Antibody variants against a DUF5640 domain-containing protein

The target is a DUF5640 domain-containing protein from Lactobacillaceae.

Target sequence: MRLKELAVGVAATAMLGAGFVSGAQQVSAAAWHKGSPKLFIGTWKSDGYPLYKFTANKITVYGKGGGTSKAMYKYLGHKKYTVKYKVQGYHYKETFTYVDSHKLKGHGFNLTR

Starting heavy and light chains, each numbered sequentially: VH: EVQLVESGGGLVQPGGSLRLSCAASGYTFSKSVINWVRQAPGKGLEWVGWIDVGTGETTYAADFKRRFTFSLDTSKSTAYLQMNSLRAEDTAVYYCAKQTVYGNIIAPGFNVWGQGTLVTVSS VL: DIQMTQSPSSLSASVGDRVTITCSASQDININLNWYQQKPGKAPKVLIYFADNLASGVPSRFSGSGSGTDFTLTISSLQPEDFATYYCQQDYNDPDTFGQGTKVEIK

Structure prediction before any mutation:
């Protein structure tokens, strides 16, 4: 997993965007919730590679050094979710934009189911 | 078309140094990991290590981390393998091979390989 | 380090034969097992990802199976162009490790 480096390089704060202004809809948007976003349930692929699998309580990450973890998520508004998990002793976060039932966007990549 | 091309191999004396190049084309270089793999004549494949092009992070197999160093020139879409204190047992064809990166995920398998470059360490 | 052991080290077979190559990991690697084909004088080429997913352009006579520690590559009907050395590779944890290879010769 590339993921060890993400914990150090949380410069990804620039990727959150300035779209938080509609906070009235998402008063609890800063709160962490146990499990996966309901909309994410299933297996998601890029270029034919399965990369993420979400169940109600867990995330599976399929890449090098991957594994299965209990998941937590935070809704950021504007269809954006941050998911956090722990694999092989390392903590990870990934922010996704839910586009529709067949498409998630990550930072610089697309997932399909 | 996605390609990797190694260069810089040749004959070197024991104790010498050599720098190999891995020139990448046809894809977004920063969204990859470059692995170095070697194959001694008549032998199997041996992983040397990898460099994450996007982060600059490196990992070396234990036998190489004191003598081999990976680096990048991203303006040239090129990865380098600097080999120092070379020994006869370092004689091999050296390959670079890539994996695609999707967010935090390094996709499985080395999906593009270069043709290899021969390093011969001999008096 | 995770050791990968292939069996057999070599075999001879006729065109049309079913060929089976096994790969054993020294610890559980889930499905993080890839297969490569290498022809003489050429770079390796990936055949299979994640134990059983065929890479693009690979003929359907190739298949993979297994999980955990025991994995199999099968060629259902051997063709003359399948003369090569086959390697398994785990990419579960660093360092990546390859099996020692299986040389397949056509009789």
């Amino acid at each position: 997993m590339r993921l060890k480096e993400l914990a150090v390089g949380v410069a990804a704060t620039a990727m959150l965007g300035a779209g938080f202004v509609s906070g009235a809809q998402q008063v609890s948007a800063a709160a962490w919730h146990k499990g996966s976003p309901k909309l994410f349930i299933g297996t998601w692929k890029s270029d034919g590679y399965p990369l993420y699998k979400f169940t109600a309580n867990k995330i599976t990450v399929y890449g090098k050094g991957g594994g299965t973890s209990k998941a937590m998520y935070k809704y950021l508004g504007h269809k954006k979710y941050t998911v956090k998990y722990k694999v092989q002793g390392y903590h990870y976060k990934e922010t996704f934009t839910y586009v529709d039932s067949h498409k998630l966007k990550g930072h610089g990549f697309n997932l399909t189911r | 078309e996605v390609q990797l091309v190694e260069s810089g191999g040749g004959l070197v004396q024991p104790g010498g140094s050599l720098r190999l190049s891995c020139a990448a084309s046809g894809y977004t270089f920063s969204k990859s990991v470059i692995n170095w793999v070697r194959q001694a004549p008549g032998k199997g494949l041996e992983w040397v290590g990898w460099i994450d092009v996007g982060t600059g992070e490196t990992t070396y197999a234990a036998d190489f981390k004191r003598r081999f160093t990976f680096s990048l020139d991203t303006s040239k879409s090129t990865a380098y393998l600097q080999m120092n204190s070379l020994r006869a047992e370092d004689t091999a064809v050296y390959y670079c091979a890539k994996q695609t990166v999707y967010g935090n995920i390094i996709a499985p398998g080395f999906n593009v390989w270069g043709q290899g470059t021969l390093v011969t360490v001999s008096s | 380090d995770i050791q990968m052991t292939q069996s057999p080290s070599s075999l001879s077979a006729s065109v049309g034969d079913r060929v089976t190559i096994t790969c054993s990991a020294s610890q559980d690697i889930n499905i993080n097992l890839n297969w490569y084909q290498q022809k003489p004088g050429k770079a390796p080429k990936v055949l299979i990802y994640f134990a059983d997913n065929l890479a693009s352009g690979v003929p359907s006579r190739f298949s993979g199976s297994g999980s955990g520690t025991d994995f199999t590559l099968t060629i259902s009907s051997l063709q003359p162009e399948d003369f090569a050395t086959y390697y398994c590779q785990q990419d579960y944890n660093d360092p990546d490790t390859f099996g020692q290879g299986t040389k397949v010769e056509i009789k």

All structures and outcomes here are computed predictions, not laboratory measurements.

1. Suppose heavy G103→S and light D94→N were present. Would predicted binding be poorer? G103 grazes target R2 and F109, while D94 forms a salt bridge with target K64. Result: Yes, poorer. S103 rests against F109, but neutral N94 hardly reaches K64. Losing the charge pair may outweigh the added packing.

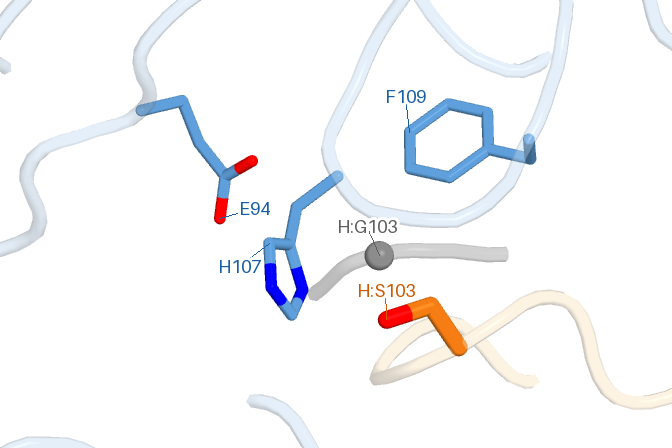
Heavy G103→S near target E94, H107 and F109, with old side chains gray, new ones orange and target residues blue. These views use one predicted model apiece and draw its polar contacts as dashes; the text goes by what most predictions agree on, which may be fewer bonds.

2. Should I prioritize heavy D52→E with light D91→G? D52 pairs with target R2, and D91 brushes target K64 and G65. Result: No particular reason; predicted binding is about unchanged. E52 pairs with target K4 instead, and G91 makes a backbone hydrogen bond with G65. These may offset lost packing on R2. The starting design stays.

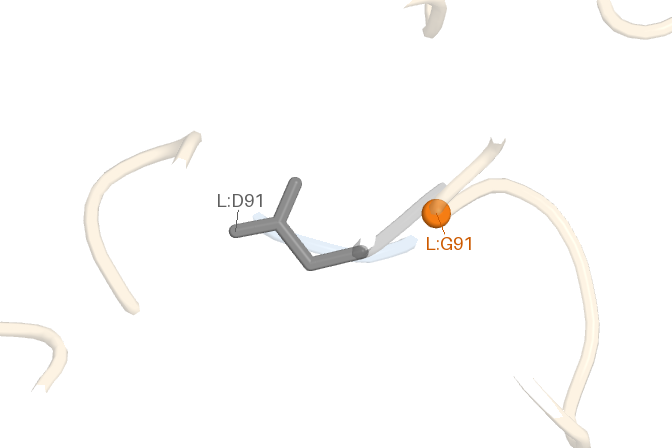
Light D91→G, with no target residue near enough to draw.

3. Do heavy Y102→W and light Y49→R render the binder less effective? Y102 lies against target S46, D47, Y49, L51 and F109 and hydrogen-bonds to D47. Light Y49 rests on target Y49. Result: Yes, less effective in the prediction. R49 keeps its contact, and W102 keeps all but D47, possibly because tryptophan lacks tyrosine's hydroxyl.

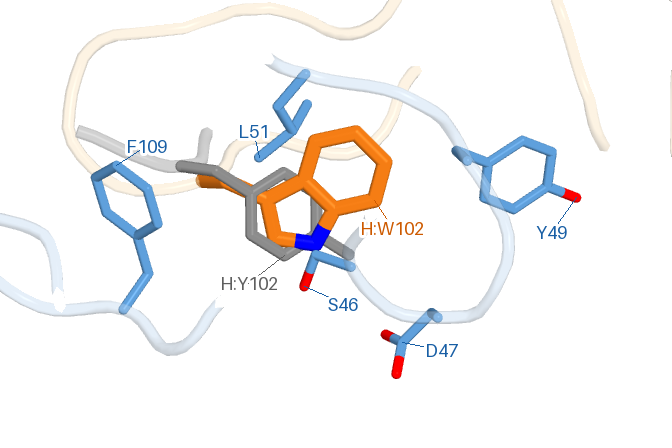
Heavy Y102→W among target S46, D47, Y49, L51 and F109.

4. Suppose heavy V101→E and Y102→N were present. Would the binder be poorer? V101 leans on target R2, and Y102 covers the patch around target L51 and F109. Result: Yes, predicted to be far poorer. No reliable bound arrangement emerges. Asparagine is probably too small and polar to replace the ring, though E101 may also contribute.

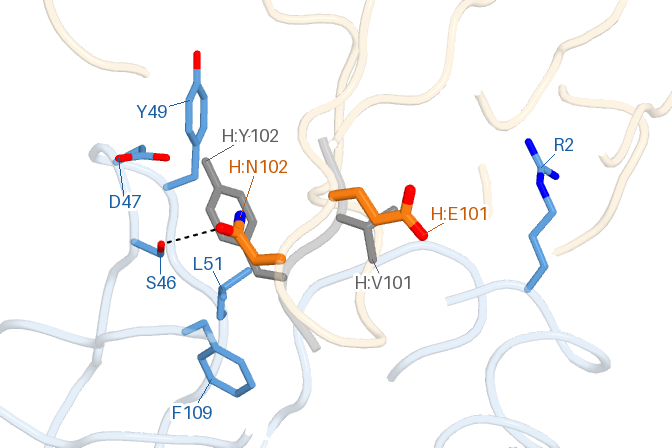
Heavy Y102→N and V101→E with target R2, S46, D47, Y49, L51 and F109.

5. Should I prioritize heavy G103→A with N104→K? G103 skims target R2 and F109, while N104 touches target L6 and hydrogen-bonds to target E94. Result: No, deprioritize them; predicted binding falls sharply. The binder's placement becomes uncertain. Although lysine could pair with E94, this tip of CDR-H3 may need glycine's flexibility or asparagine's compact shape.

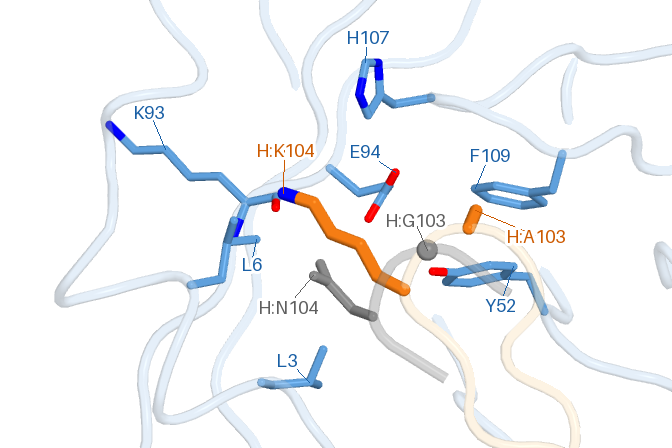
Heavy N104→K and G103→A, overlaid on the earlier pose, near target L6, Y52, K93, E94 and F109.

6. Do heavy D52→Q and P108→I render the binder less effective? D52 has its salt bridge with target R2, and P108 sits against target Y49. Result: No; it is predicted to be about equally effective. Q52 has no lasting contact, while I108 meets target G63 and K64. The R2 bridge seems dispensable, or the new packing compensates. Neither edit is kept.

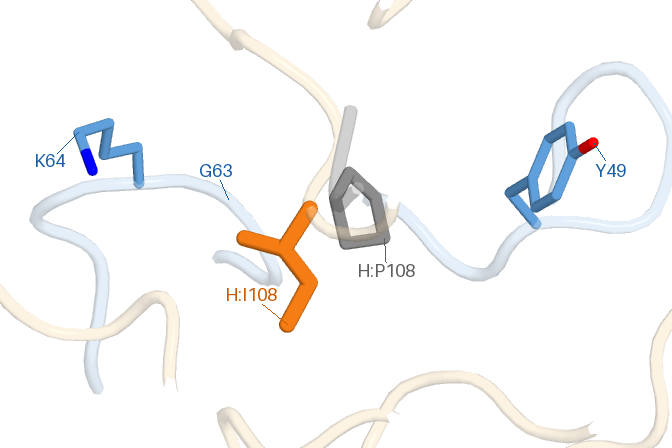
Heavy P108→I near target Y49, G63 and K64.

7. Suppose heavy D52→M and N111→T, plus light Y92→S and D94→Y, were present. Would the binder be poorer? D52 and D94 pair with target R2 and K64 respectively, N111 grazes target Y49, and Y92 bonds backbone to backbone with target G65. Result: Yes, poorer as modelled. T111 packs against Y49, S92 hydrogen-bonds to target Q88, and Y94 lies against target M1 and K64. M52 loses contact. As in variant 1, removing D94's charge is a plausible cost.

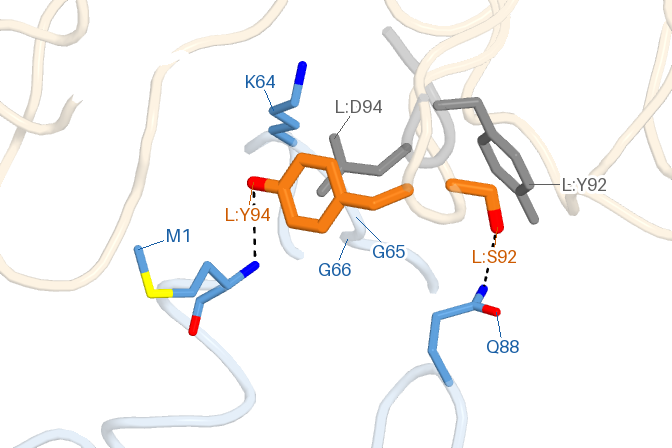
Light Y92→S and D94→Y with target M1, K64, G65, G66 and Q88.

8. Should I prioritize heavy K31→S with Y102→N? K31 just reaches target G108, while Y102 packs around target L51 and F109 and bonds to target D47. Result: No; expected binding drops steeply. No dependable complex is predicted. Y102→N is shared with variant 4, making the missing ring the likeliest cause, though it is never tested alone.

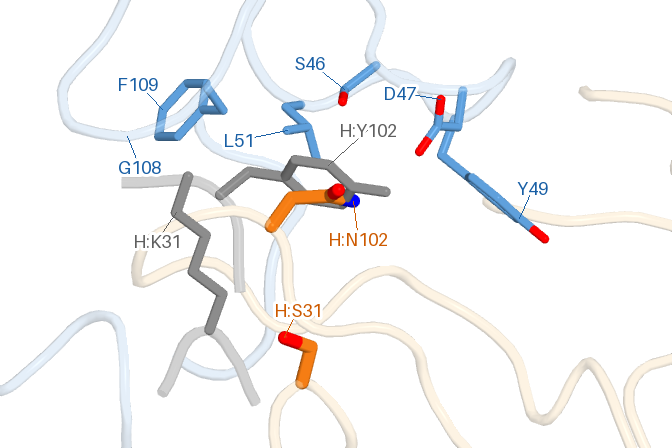
Heavy Y102→N and K31→S with target S46, D47, Y49, L51, G108 and F109.

9. Do heavy T100→N and A107→S render the binder less effective? T100 has no regular target contact, and A107 rests on target Y49. Result: No, it is predicted to be more effective. N100 lightly touches target D47 and Y49, and S107 keeps the Y49 contact. Small polar groups may suit this edge, though the contacts change too little to explain the gain. Both edits enter the best design so far.

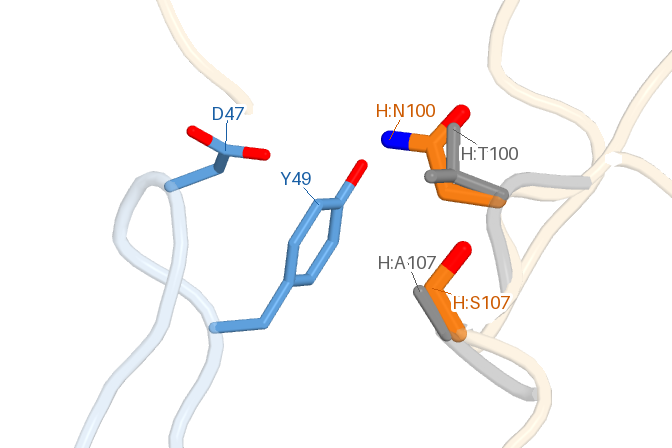
Heavy A107→S and T100→N beside target D47 and Y49.

10. Suppose heavy G103→D and light N93→D were added. Would the binder be poorer? In the best design so far, G103 brushes target R2, E94 and F109, and N93 hydrogen-bonds to target K4. Result: Yes, far poorer by prediction. The binder shifts. D103 touches F109 and bonds to R2 through its backbone, but D93 disengages and heavy K31 loses a bond to target G108. An acid near E94 may be unwelcome, or any side chain at 103 may strain the loop.

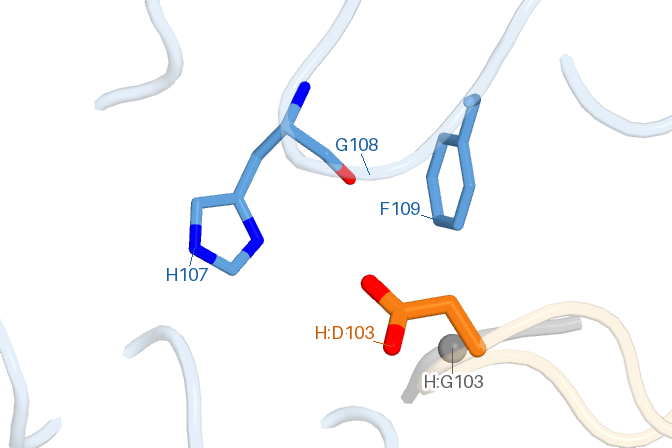
Heavy G103→D near target H107, G108 and F109, with the old binder overlaid on the new pose.

11. Should I prioritize heavy V101→Y with light N93→Q? V101 lies against target R2, and N93 bonds to target K4. Result: No; computed binding falls. Y101 meets K4, while Q93 only skims R2 and target Q88. The binder moves, losing the heavy D52 bridge to R2 and the heavy K31 bond to target G108. The larger side chains may not fit the earlier arrangement.

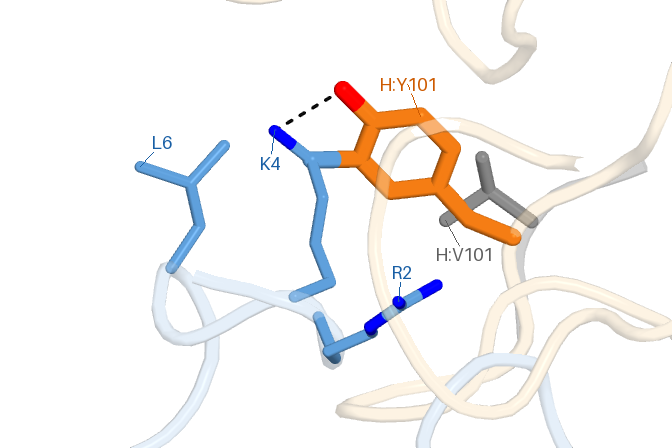
Heavy V101→Y near target R2, K4 and L6.

12. Do heavy Q99→N and light I31→V render the binder less effective? Neither residue consistently touches the target in the best design so far. Result: No, more effective as modelled. The shorter replacements make no steady contact either, but heavy N104 trades a backbone bond with target L3 for bonds with target R2 and E94, and packs against target Y92. The benefit may be indirect, through loop positioning. Both edits carry forward.

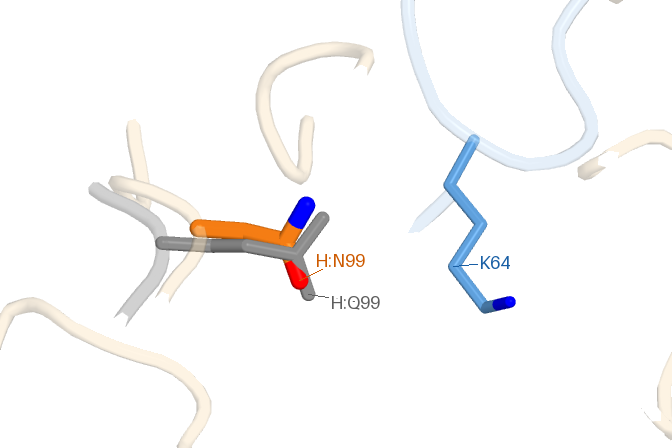
Heavy Q99→N near target K64.

13. Suppose light N53→D and D91→Q were added. Would the binder be poorer? N53 grazes target P50, while D91 packs against target K64 and shares a backbone bond with target G65. Result: Yes, predicted to be much poorer. D53 packs against and hydrogen-bonds to target Y62. Q91 keeps G65 but loses K64, and heavy N104 loses contacts with target Y92, K93 and E94. Those losses may be the cost; D91's charge alone is a doubtful explanation, since variant 2 tolerates glycine there.

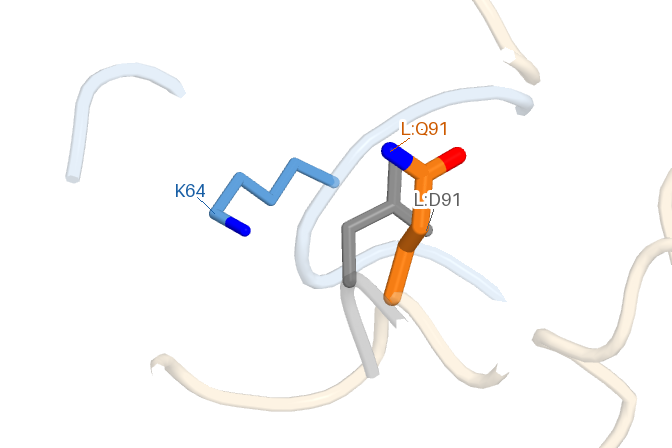
Light D91→Q beside target K64.

14. Should I prioritize heavy S30→T and I105→V with light V31→I and Y92→Q? S30 brushes target R2, and I105 contacts target M1, L51, Y52 and V61. V31 has no steady partner, while light Y92 packs against and bonds to target Q88. Result: Yes, prioritize them; predicted binding rises. T30 sits clear of the target, V105 packs only against Y52, and the restored I31 meets target Y62. Q92 keeps the backbone bond to Q88 and adds a bond to target G66's backbone. The added packing and bonding may help, but no edit is isolated. All are kept.

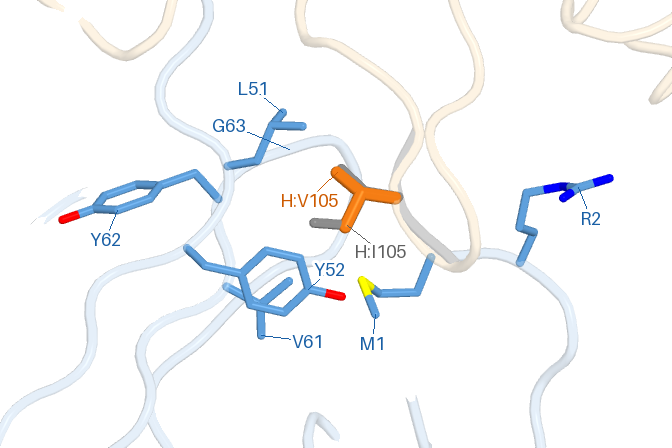
Heavy I105→V near target M1, R2, L51, Y52, V61, Y62 and G63.

Variant 14 is the best overall and is predicted to bind far better than the start. It carries heavy S30→T, Q99→N, T100→N, I105→V and A107→S, plus light Y92→Q.

Final sequences: VH: EVQLVESGGGLVQPGGSLRLSCAASGYTFTKSVINWVRQAPGKGLEWVGWIDVGTGETTYAADFKRRFTFSLDTSKSTAYLQMNSLRAEDTAVYYCAKNNVYGNVISPGFNVWGQGTLVTVSS VL: DIQMTQSPSSLSASVGDRVTITCSASQDININLNWYQQKPGKAPKVLIYFADNLASGVPSRFSGSGSGTDFTLTISSLQPEDFATYYCQQDQNDPDTFGQGTKVEIK

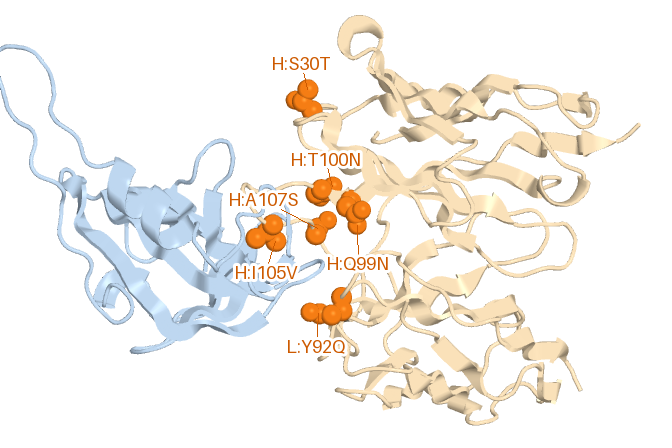
The final complex, with target pale blue, binder pale orange and side chains differing from the start as orange spheres.

What does this target want? The predictions favor an interface centered on heavy CDR-H3: tyrosine at 102 to cover target L51 and F109 and bond to D47, glycine at 103, and asparagine at 104 to bond around target Y85, K93 and E94. Compact hydrophobic residues suit heavy 101 and 105, against target R2 and Y52, with heavy S107 and P108 against target Y49.

On the light chain, they favor acids at 94 and 96 for target K64, hydrophobic I31 and F50 against target Y62, and amides at 92 and 93 near target G66 and Q88. Heavy 52 appears more forgiving. Variants that replace heavy V101, Y102, G103 or N104, or neutralize light D94, all fare worse in prediction, so those changes look best avoided, although each is tested only alongside other edits.